Nanobody design against a carboxymuconolactone decarboxylase family protein

The target is a carboxymuconolactone decarboxylase family protein from Lipacirellulaceae. Its site is mostly helical, with a mix of hydrophobic and charged side chains.

Target sequence: MPTPEDRREEIRQFQEHYGYDTSYLEDLLDRSPAAFEVFAAARPMTVFRDRLPVEAYSAAAIGVMRETDCGACLQLNLKIAIEAGVDRQLLDRLLVAPDEAPPILQDVLGYARAVHRGETPDAEAAARIEAEYGPEAFAELALSTAGMSIYPNLKRALLKEAACQAGPIDY

Starting nanobody: EVKLVESGGGLVQPGGSLRLSCAASGSSISRYVIGWYRQTPGKQRDLVADIKPNGSLKYGDSVKGRFTISRDNTKNTVYLQMNSLKPEDTAVYYCYGLQPFLLFYWGQGTQVTVSS

Modelled complex:
Amino acid sequence: MPTPEDRREEIRQFQEHYGYDTSYLEDLLDRSPAAFEVFAAARPMTVFRDRLPVEAYSAAAIGVMRETDCGACLQLNLKIAIEAGVDRQLLDRLLVAPDEAPPILQDVLGYARAVHRGETPDAEAAARIEAEYGPEAFAELALSTAGMSIYPNLKRALLKEAACQAGPIDY
Amino acid sequence: EVKLVESGGGLVQPGGSLRLSCAASGSSISRYVIGWYRQTPGKQRDLVADIKPNGSLKYGDSVKGRFTISRDNTKNTVYLQMNSLKPEDTAVYYCYGLQPFLLFYWGQGTQVTVSS
């Protein structure tokens, strides 16, 4: 099991890699290394993507993070998408002109927004998504969409919402 | 989850060369930020080099121009070619993988010693 010092080093390396404010993670670790390990064990659900295309994963992340007051979370997910090879023009459309994005990614964006809001997603949109990507990818989308809220919610729960601020989005 | 095993470390004279390998198993490295950190006793690990899934590269300032990172996705292996080695390059070299949201994976390390 990693020591608290090992975890603090990893937090520093992550912050340096993405330019992301990690103060809420340090606060969680300082308060309870055991609680941090529970959070660490849950993180794979937020990134598991075997069949789901990275463009669909990224559309879901944008759909969730645009609904939060977490500009830092949105910026991080955009940087991750670029790093994974998603075309920048696609990300720009999803952010500022979603009606110009491919229709299936509009469905994914709306699906993820509804899940985050605690609303039932449009059944016809969900059916189109599953028909397009298959049942395994749909399960991955459902799981990761549910998990993406962990980060802004944890910041809020720890009273660290200042870590959500990120000025103009730069990716 | 990915497992990482380093090889290729050893003793070399100043100005010499070494090539480190990191064999990965359990997952394809094409989806990871994959690369190398190094550590001297009593210091934090320093980034040496990495490759992003999109193919972009990053090098630590002290190794630019001397070290070259590469990967072979068909062999699931990442390499570090180290040229023009200096005594200050002496360290334990760790292969690492990163998935977003703090999912770090580390090899056990391989010693590189540069001395006359």

All structures and effects on binding here are computed rather than measured, so they may be mistaken. Numbering is sequential along each chain, not by an antibody scheme. Every substitution is made in the template, the best binder so far.

Trial 1: What does F101P/L102V do in CDR3?

Prediction: The pair is expected to hurt. Binder position 101 loses target Val47, Leu76, Tyr151 and a backbone hydrogen bond to Arg43, meeting Phe14 and Tyr18 instead. The shorter Val102 misses target Ile11 and Leu25. Both side chains probably fill less of the hydrophobic surface.

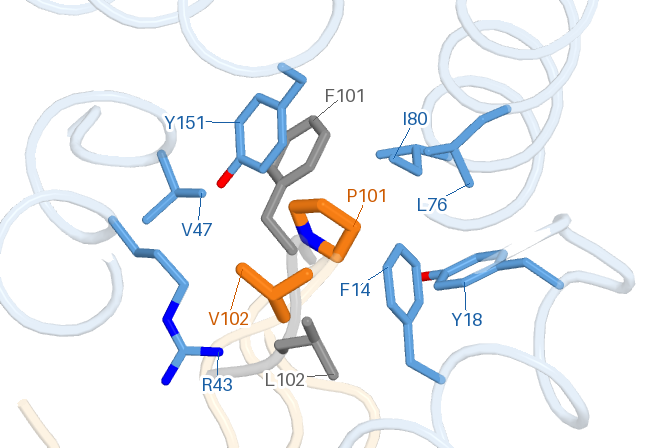
F101P/L102V near target Phe14, Arg43 and Tyr151, with old side chains gray, new ones orange and target residues blue. Throughout, dashed lines are the polar contacts of just the one model drawn; the text goes by what most predictions agree on, which may be fewer bonds.

Trial 2: How does V33Y/L98S fare?

Prediction: It is computed to be strongly unfavorable. Binder Val33 in CDR1 and Leu98 in CDR3 both rest against target His17, and the variant has no reliable placement. Crowding by tyrosine or lost hydrophobic contact with serine could be responsible.

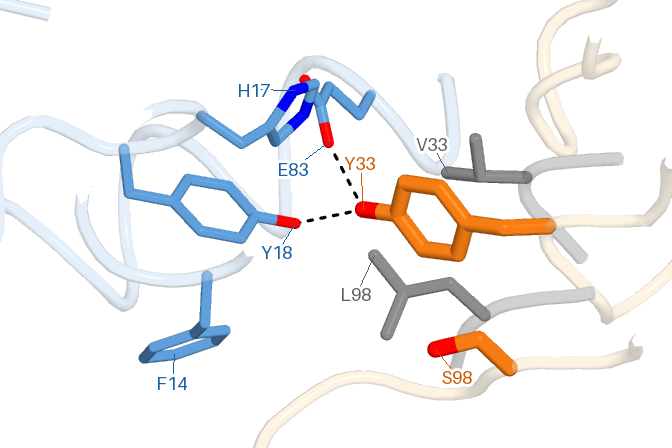
V33Y/L98S around target His17 and Glu83.

Trial 3: What about L102N?

Prediction: This is expected to hurt badly. Binder Leu102 sits among target Ile11, Phe14, Leu25 and Arg43, whereas with asparagine the binding mode is uncertain. A polar amide probably suits these largely nonpolar neighbors poorly.

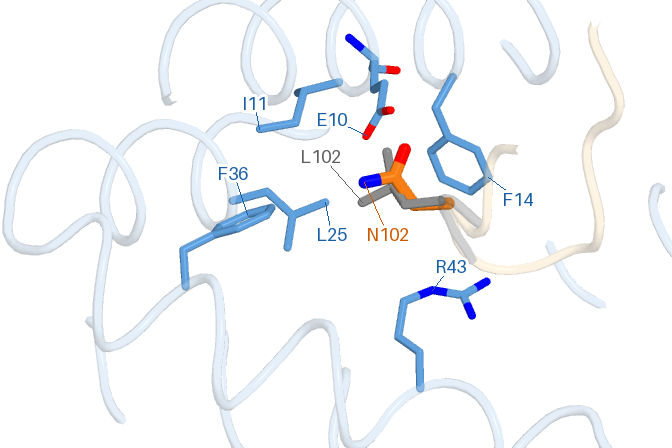
L102N among target Ile11, Phe14, Leu25 and Arg43.

Trial 4: What follows from N54R in CDR2?

Prediction: The computed effect is highly unfavorable. Binder Asn54 hydrogen-bonds to the backbone of target Ile82 and Glu83, and the arginine variant cannot be placed with confidence. A short amide may fit where a long, charged chain cannot.

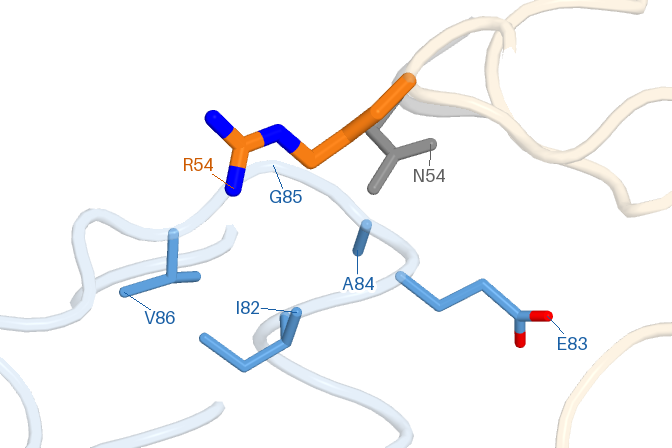
N54R beside target Ile82 and Glu83.

Trial 5: How does D50N/L57I/L103V compare?

Prediction: The trio is expected to help and becomes the template. In CDR2, position 50 loses its charge but still only grazes target His17, while 57 has no lasting contact either way. In CDR3, Val103 keeps target Val47 but gives up Arg43 and Pro44. Other contacts also disappear, so the interface does not explain the gain.

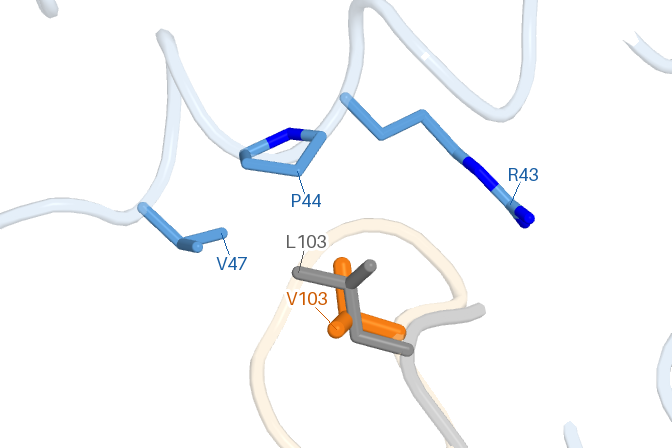
L103V beside target Arg43, Pro44 and Val47.

Trial 6: What is the effect of V33S?

Prediction: Serine is computed to be very unfavorable. Binder Val33 leans on target His17, and without it no dependable complex emerges. The small hydroxyl side chain probably cannot replace valine's nonpolar bulk.

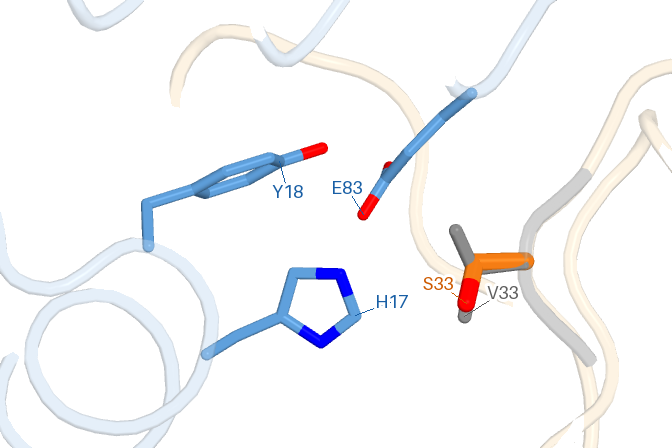
V33S near target His17, Tyr18 and Glu83.

Trial 7: What does P100G do in CDR3?

Prediction: It is expected to help greatly and is carried forward. Proline presses against target Val47 and Ile80, which glycine only brushes. Binder Phe101 trades target Thr46 and Val47 for Phe14 and Tyr20, and binder Leu98 also gains Phe14. Removing the rigid ring may let the loop settle against these aromatic residues.

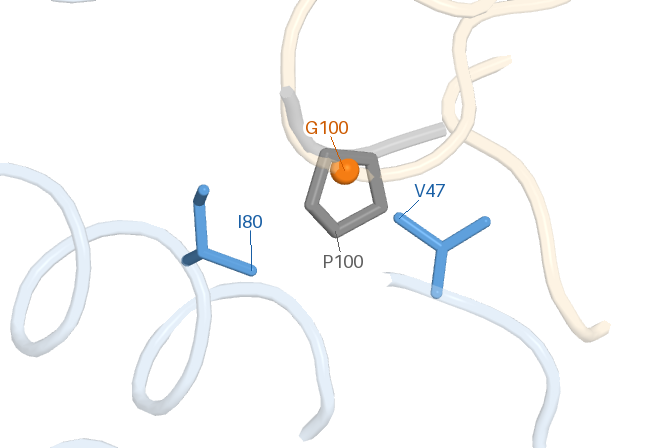
P100G beside target Val47 and Ile80.

Trial 8: And F104H, further along CDR3?

Prediction: Histidine is computed to be unfavorable. Binder Phe104 covers target Glu10, Gln13 and Phe14, but His104 retains only Glu10. The smaller, more polar ring seems a poorer match for this helix.

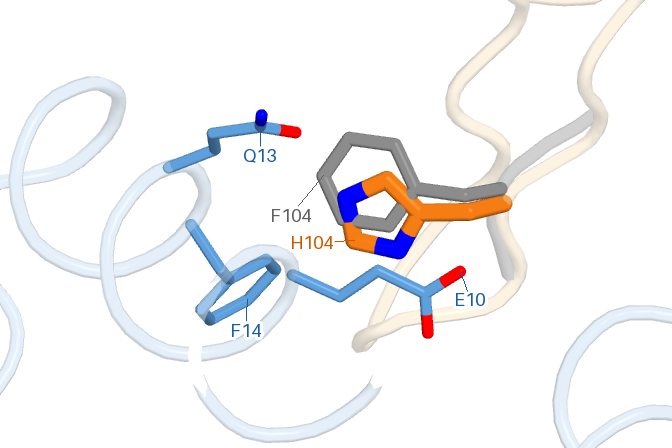
F104H against target Glu10, Gln13 and Phe14.

Trial 9: How does G100L fare?

Prediction: Leucine is expected to hurt. Where glycine makes little contact, it reaches target Val47, Tyr57 and Ile80, but binder Leu98 loses target His17. Bulk here may displace the rest of the loop.

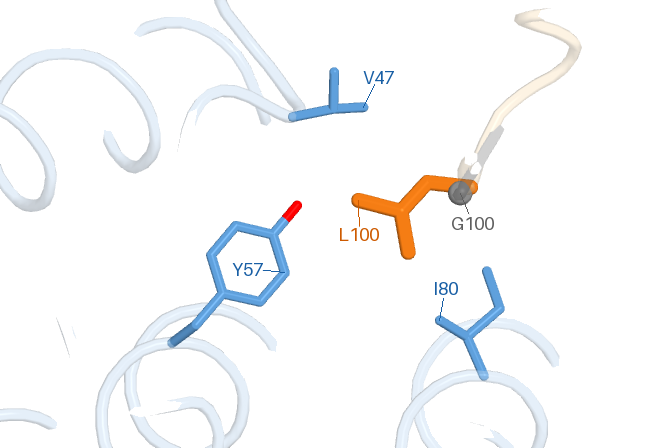
G100L near target Val47, Tyr57 and Ile80.

Trial 10: What comes of R31H/L102Q?

Prediction: Together they are computed to be unfavorable. In CDR1, His31 lacks arginine's hydrogen bonds to the backbone of target Arg49 and Asp50. Binder Gln102 adds a hydrogen bond to target Arg43 but loses Ile11 and Leu25. Either substitution could carry the cost.

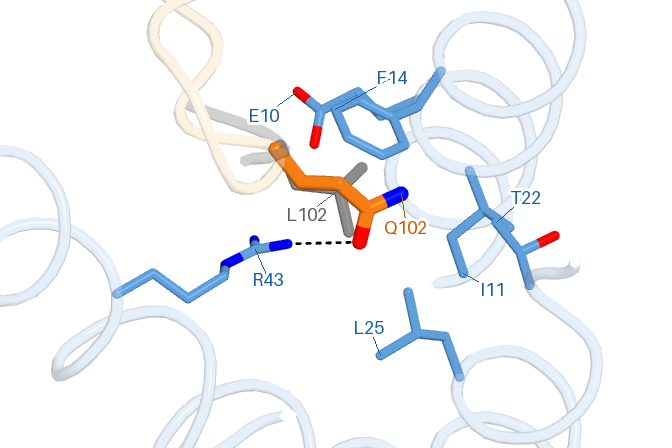
L102Q among target Ile11, Phe14, Leu25 and Arg43.

Trial 11: What about L98Y/Q99F in CDR3?

Prediction: The pair is expected to hurt severely. Binder Tyr98 hydrogen-bonds to target His17 and Tyr18 but leaves Phe14, while Phe99 keeps target Val47 and adds Arg49. Binder Val33 loses target His17, suggesting that the larger rings disturb the existing fit.

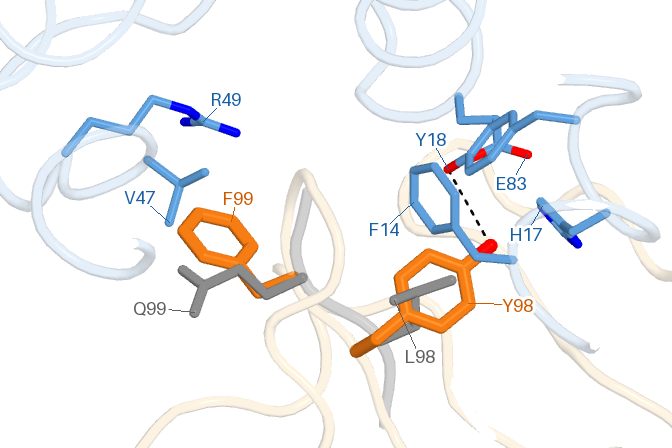
L98Y/Q99F near target His17, Tyr18, Val47 and Arg49.

Trial 12: How does R31K/L102V compare?

Prediction: The computed result is unfavorable. Binder Lys31 swaps a hydrogen bond to target Asp50's backbone for a salt bridge with that residue. Val102 gains target Glu10 but loses Ile11 and Leu25, and binder Phe101 loses target Phe14 and Leu25. The thinner hydrophobic contact may outweigh the new charge pair.

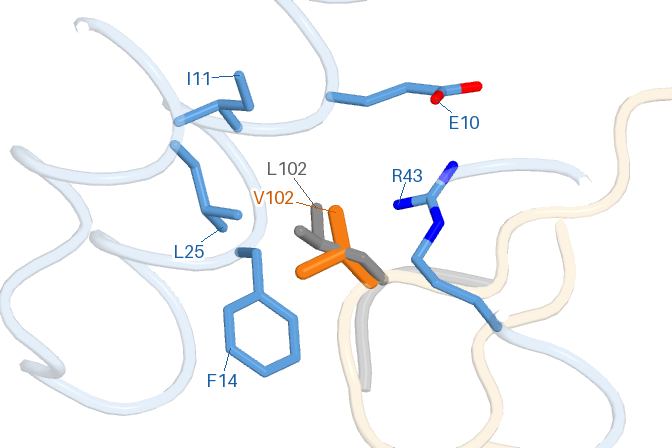
L102V near target Glu10, Ile11, Phe14 and Leu25.

Trial 13: What does G100K do?

Prediction: It is expected to hurt a great deal. Unlike glycine, lysine lies firmly against target Val47, Tyr57 and Ile80 and hydrogen-bonds to Val47's backbone. It also brings a positive charge near target Arg49, so repulsion probably adds to the cost of bulk.

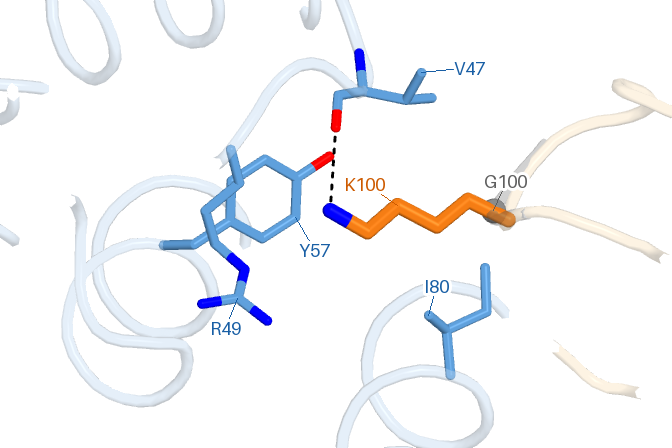
G100K near target Val47, Arg49, Tyr57 and Ile80.

Trial 14: What follows from I34T/P53E?

Prediction: The pair is computed to be favorable and joins the template. In CDR2, Pro53 rests on target Glu83 and Ala84. Its replacement keeps Ala84, makes a backbone hydrogen bond with Glu83 and forms a salt bridge with target Arg49. Binder position 34 in CDR1 has no lasting contact before or after. The charge pairing is a plausible cause, though neither substitution is tested alone.

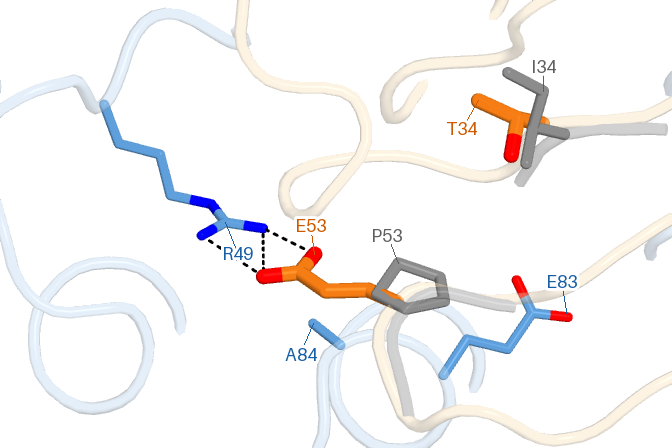
I34T/P53E with target Arg49, Glu83 and Ala84.

Trial 15: How does F101W/F104L fare?

Prediction: This combination is computed to be strongly unfavorable. Binder Trp101 gains contacts, including hydrogen bonds to target Asn77 and Tyr151, but abandons Phe14, Leu25 and Arg43. Leu104 loses target Gln13 and Phe14. The new contacts apparently cannot make up for those surrendered.

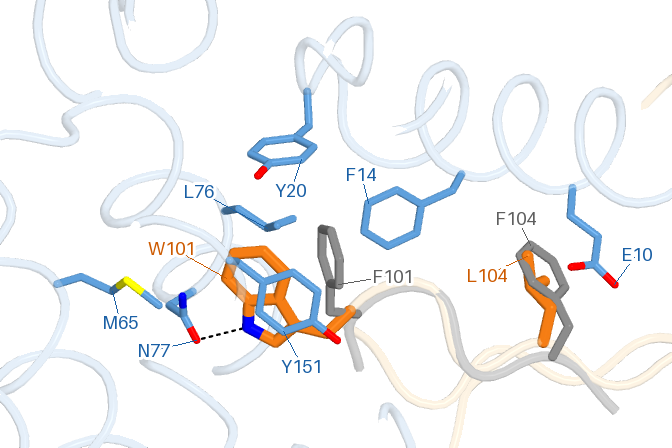
F101W/F104L near target Glu10, Phe14, Asn77 and Tyr151.

Trial 16: What is the effect of L98F?

Prediction: Phenylalanine is expected to hurt. It keeps target Phe14 and His17 and adds Tyr18, yet binder Val33 loses its contact with His17, as in the Tyr98 variant. A ring here may crowd that neighbor away.

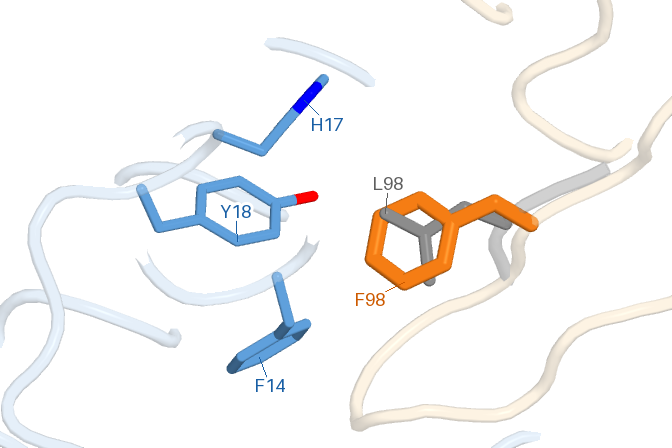
L98F against target Phe14, His17 and Tyr18.

Trial 17: What comes of G100L/F101Y/L102M?

Prediction: The three are computed to be highly unfavorable. Binder Leu100, already costly alone, again meets target Val47, Tyr57 and Ile80. Tyr101 hydrogen-bonds to target Asn77 but loses Phe14, Tyr20, Leu25 and Arg43. Met102 preserves leucine's contacts and adds target Ile11. Suspicion falls on binder positions 100 and 101, though the shares cannot be separated.

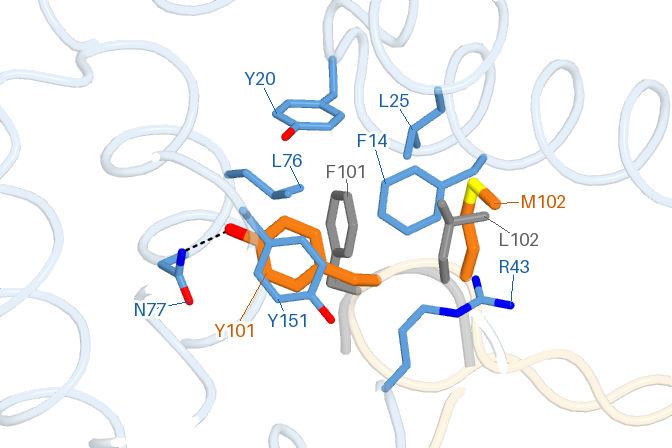
F101Y/L102M near target Phe14, Leu25, Arg43 and Asn77.

The best design overall carries I34T/D50N/P53E/L57I/P100G/L103V. It is predicted to be far better than the start, with a confidently modelled interface.

Final sequence: EVKLVESGGGLVQPGGSLRLSCAASGSSISRYVTGWYRQTPGKQRDLVANIKENGSIKYGDSVKGRFTISRDNTKNTVYLQMNSLKPEDTAVYYCYGLQGFLVFYWGQGTQVTVSS

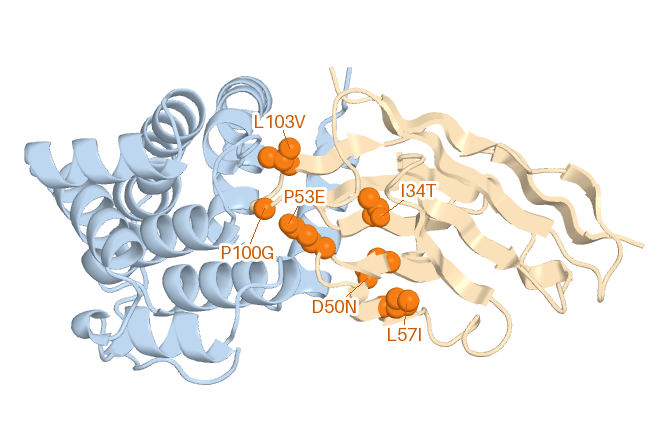
The final complex, with the target pale blue, the binder pale orange and side chains that differ from the start as orange spheres.

What does this target want from a binder? The predictions favor a hydrophobic CDR3 gathered around target Phe14, with leucine at binder positions 98 and 102 and phenylalanine at 101 and 104. Glycine is preferred at 100, probably because it lets those side chains settle. Around this core, they favor binder Val33 against target His17, Asn54 bonded to the target backbone at Ile82 and Glu83, and Arg31 bonded to it at Arg49 and Asp50. Binder Glu53 opposite target Arg49 and Val103 against target Val47 also appear suitable, though each arrives with other substitutions.

The predictions argue against bulk or positive charge at binder position 100, aromatic rings at 98, shorter or polar side chains at 102 and 104, serine at 33 and arginine at 54. Extra hydrogen bonds do not appear to repay lost hydrophobic contact around target Phe14, His17 and Leu25.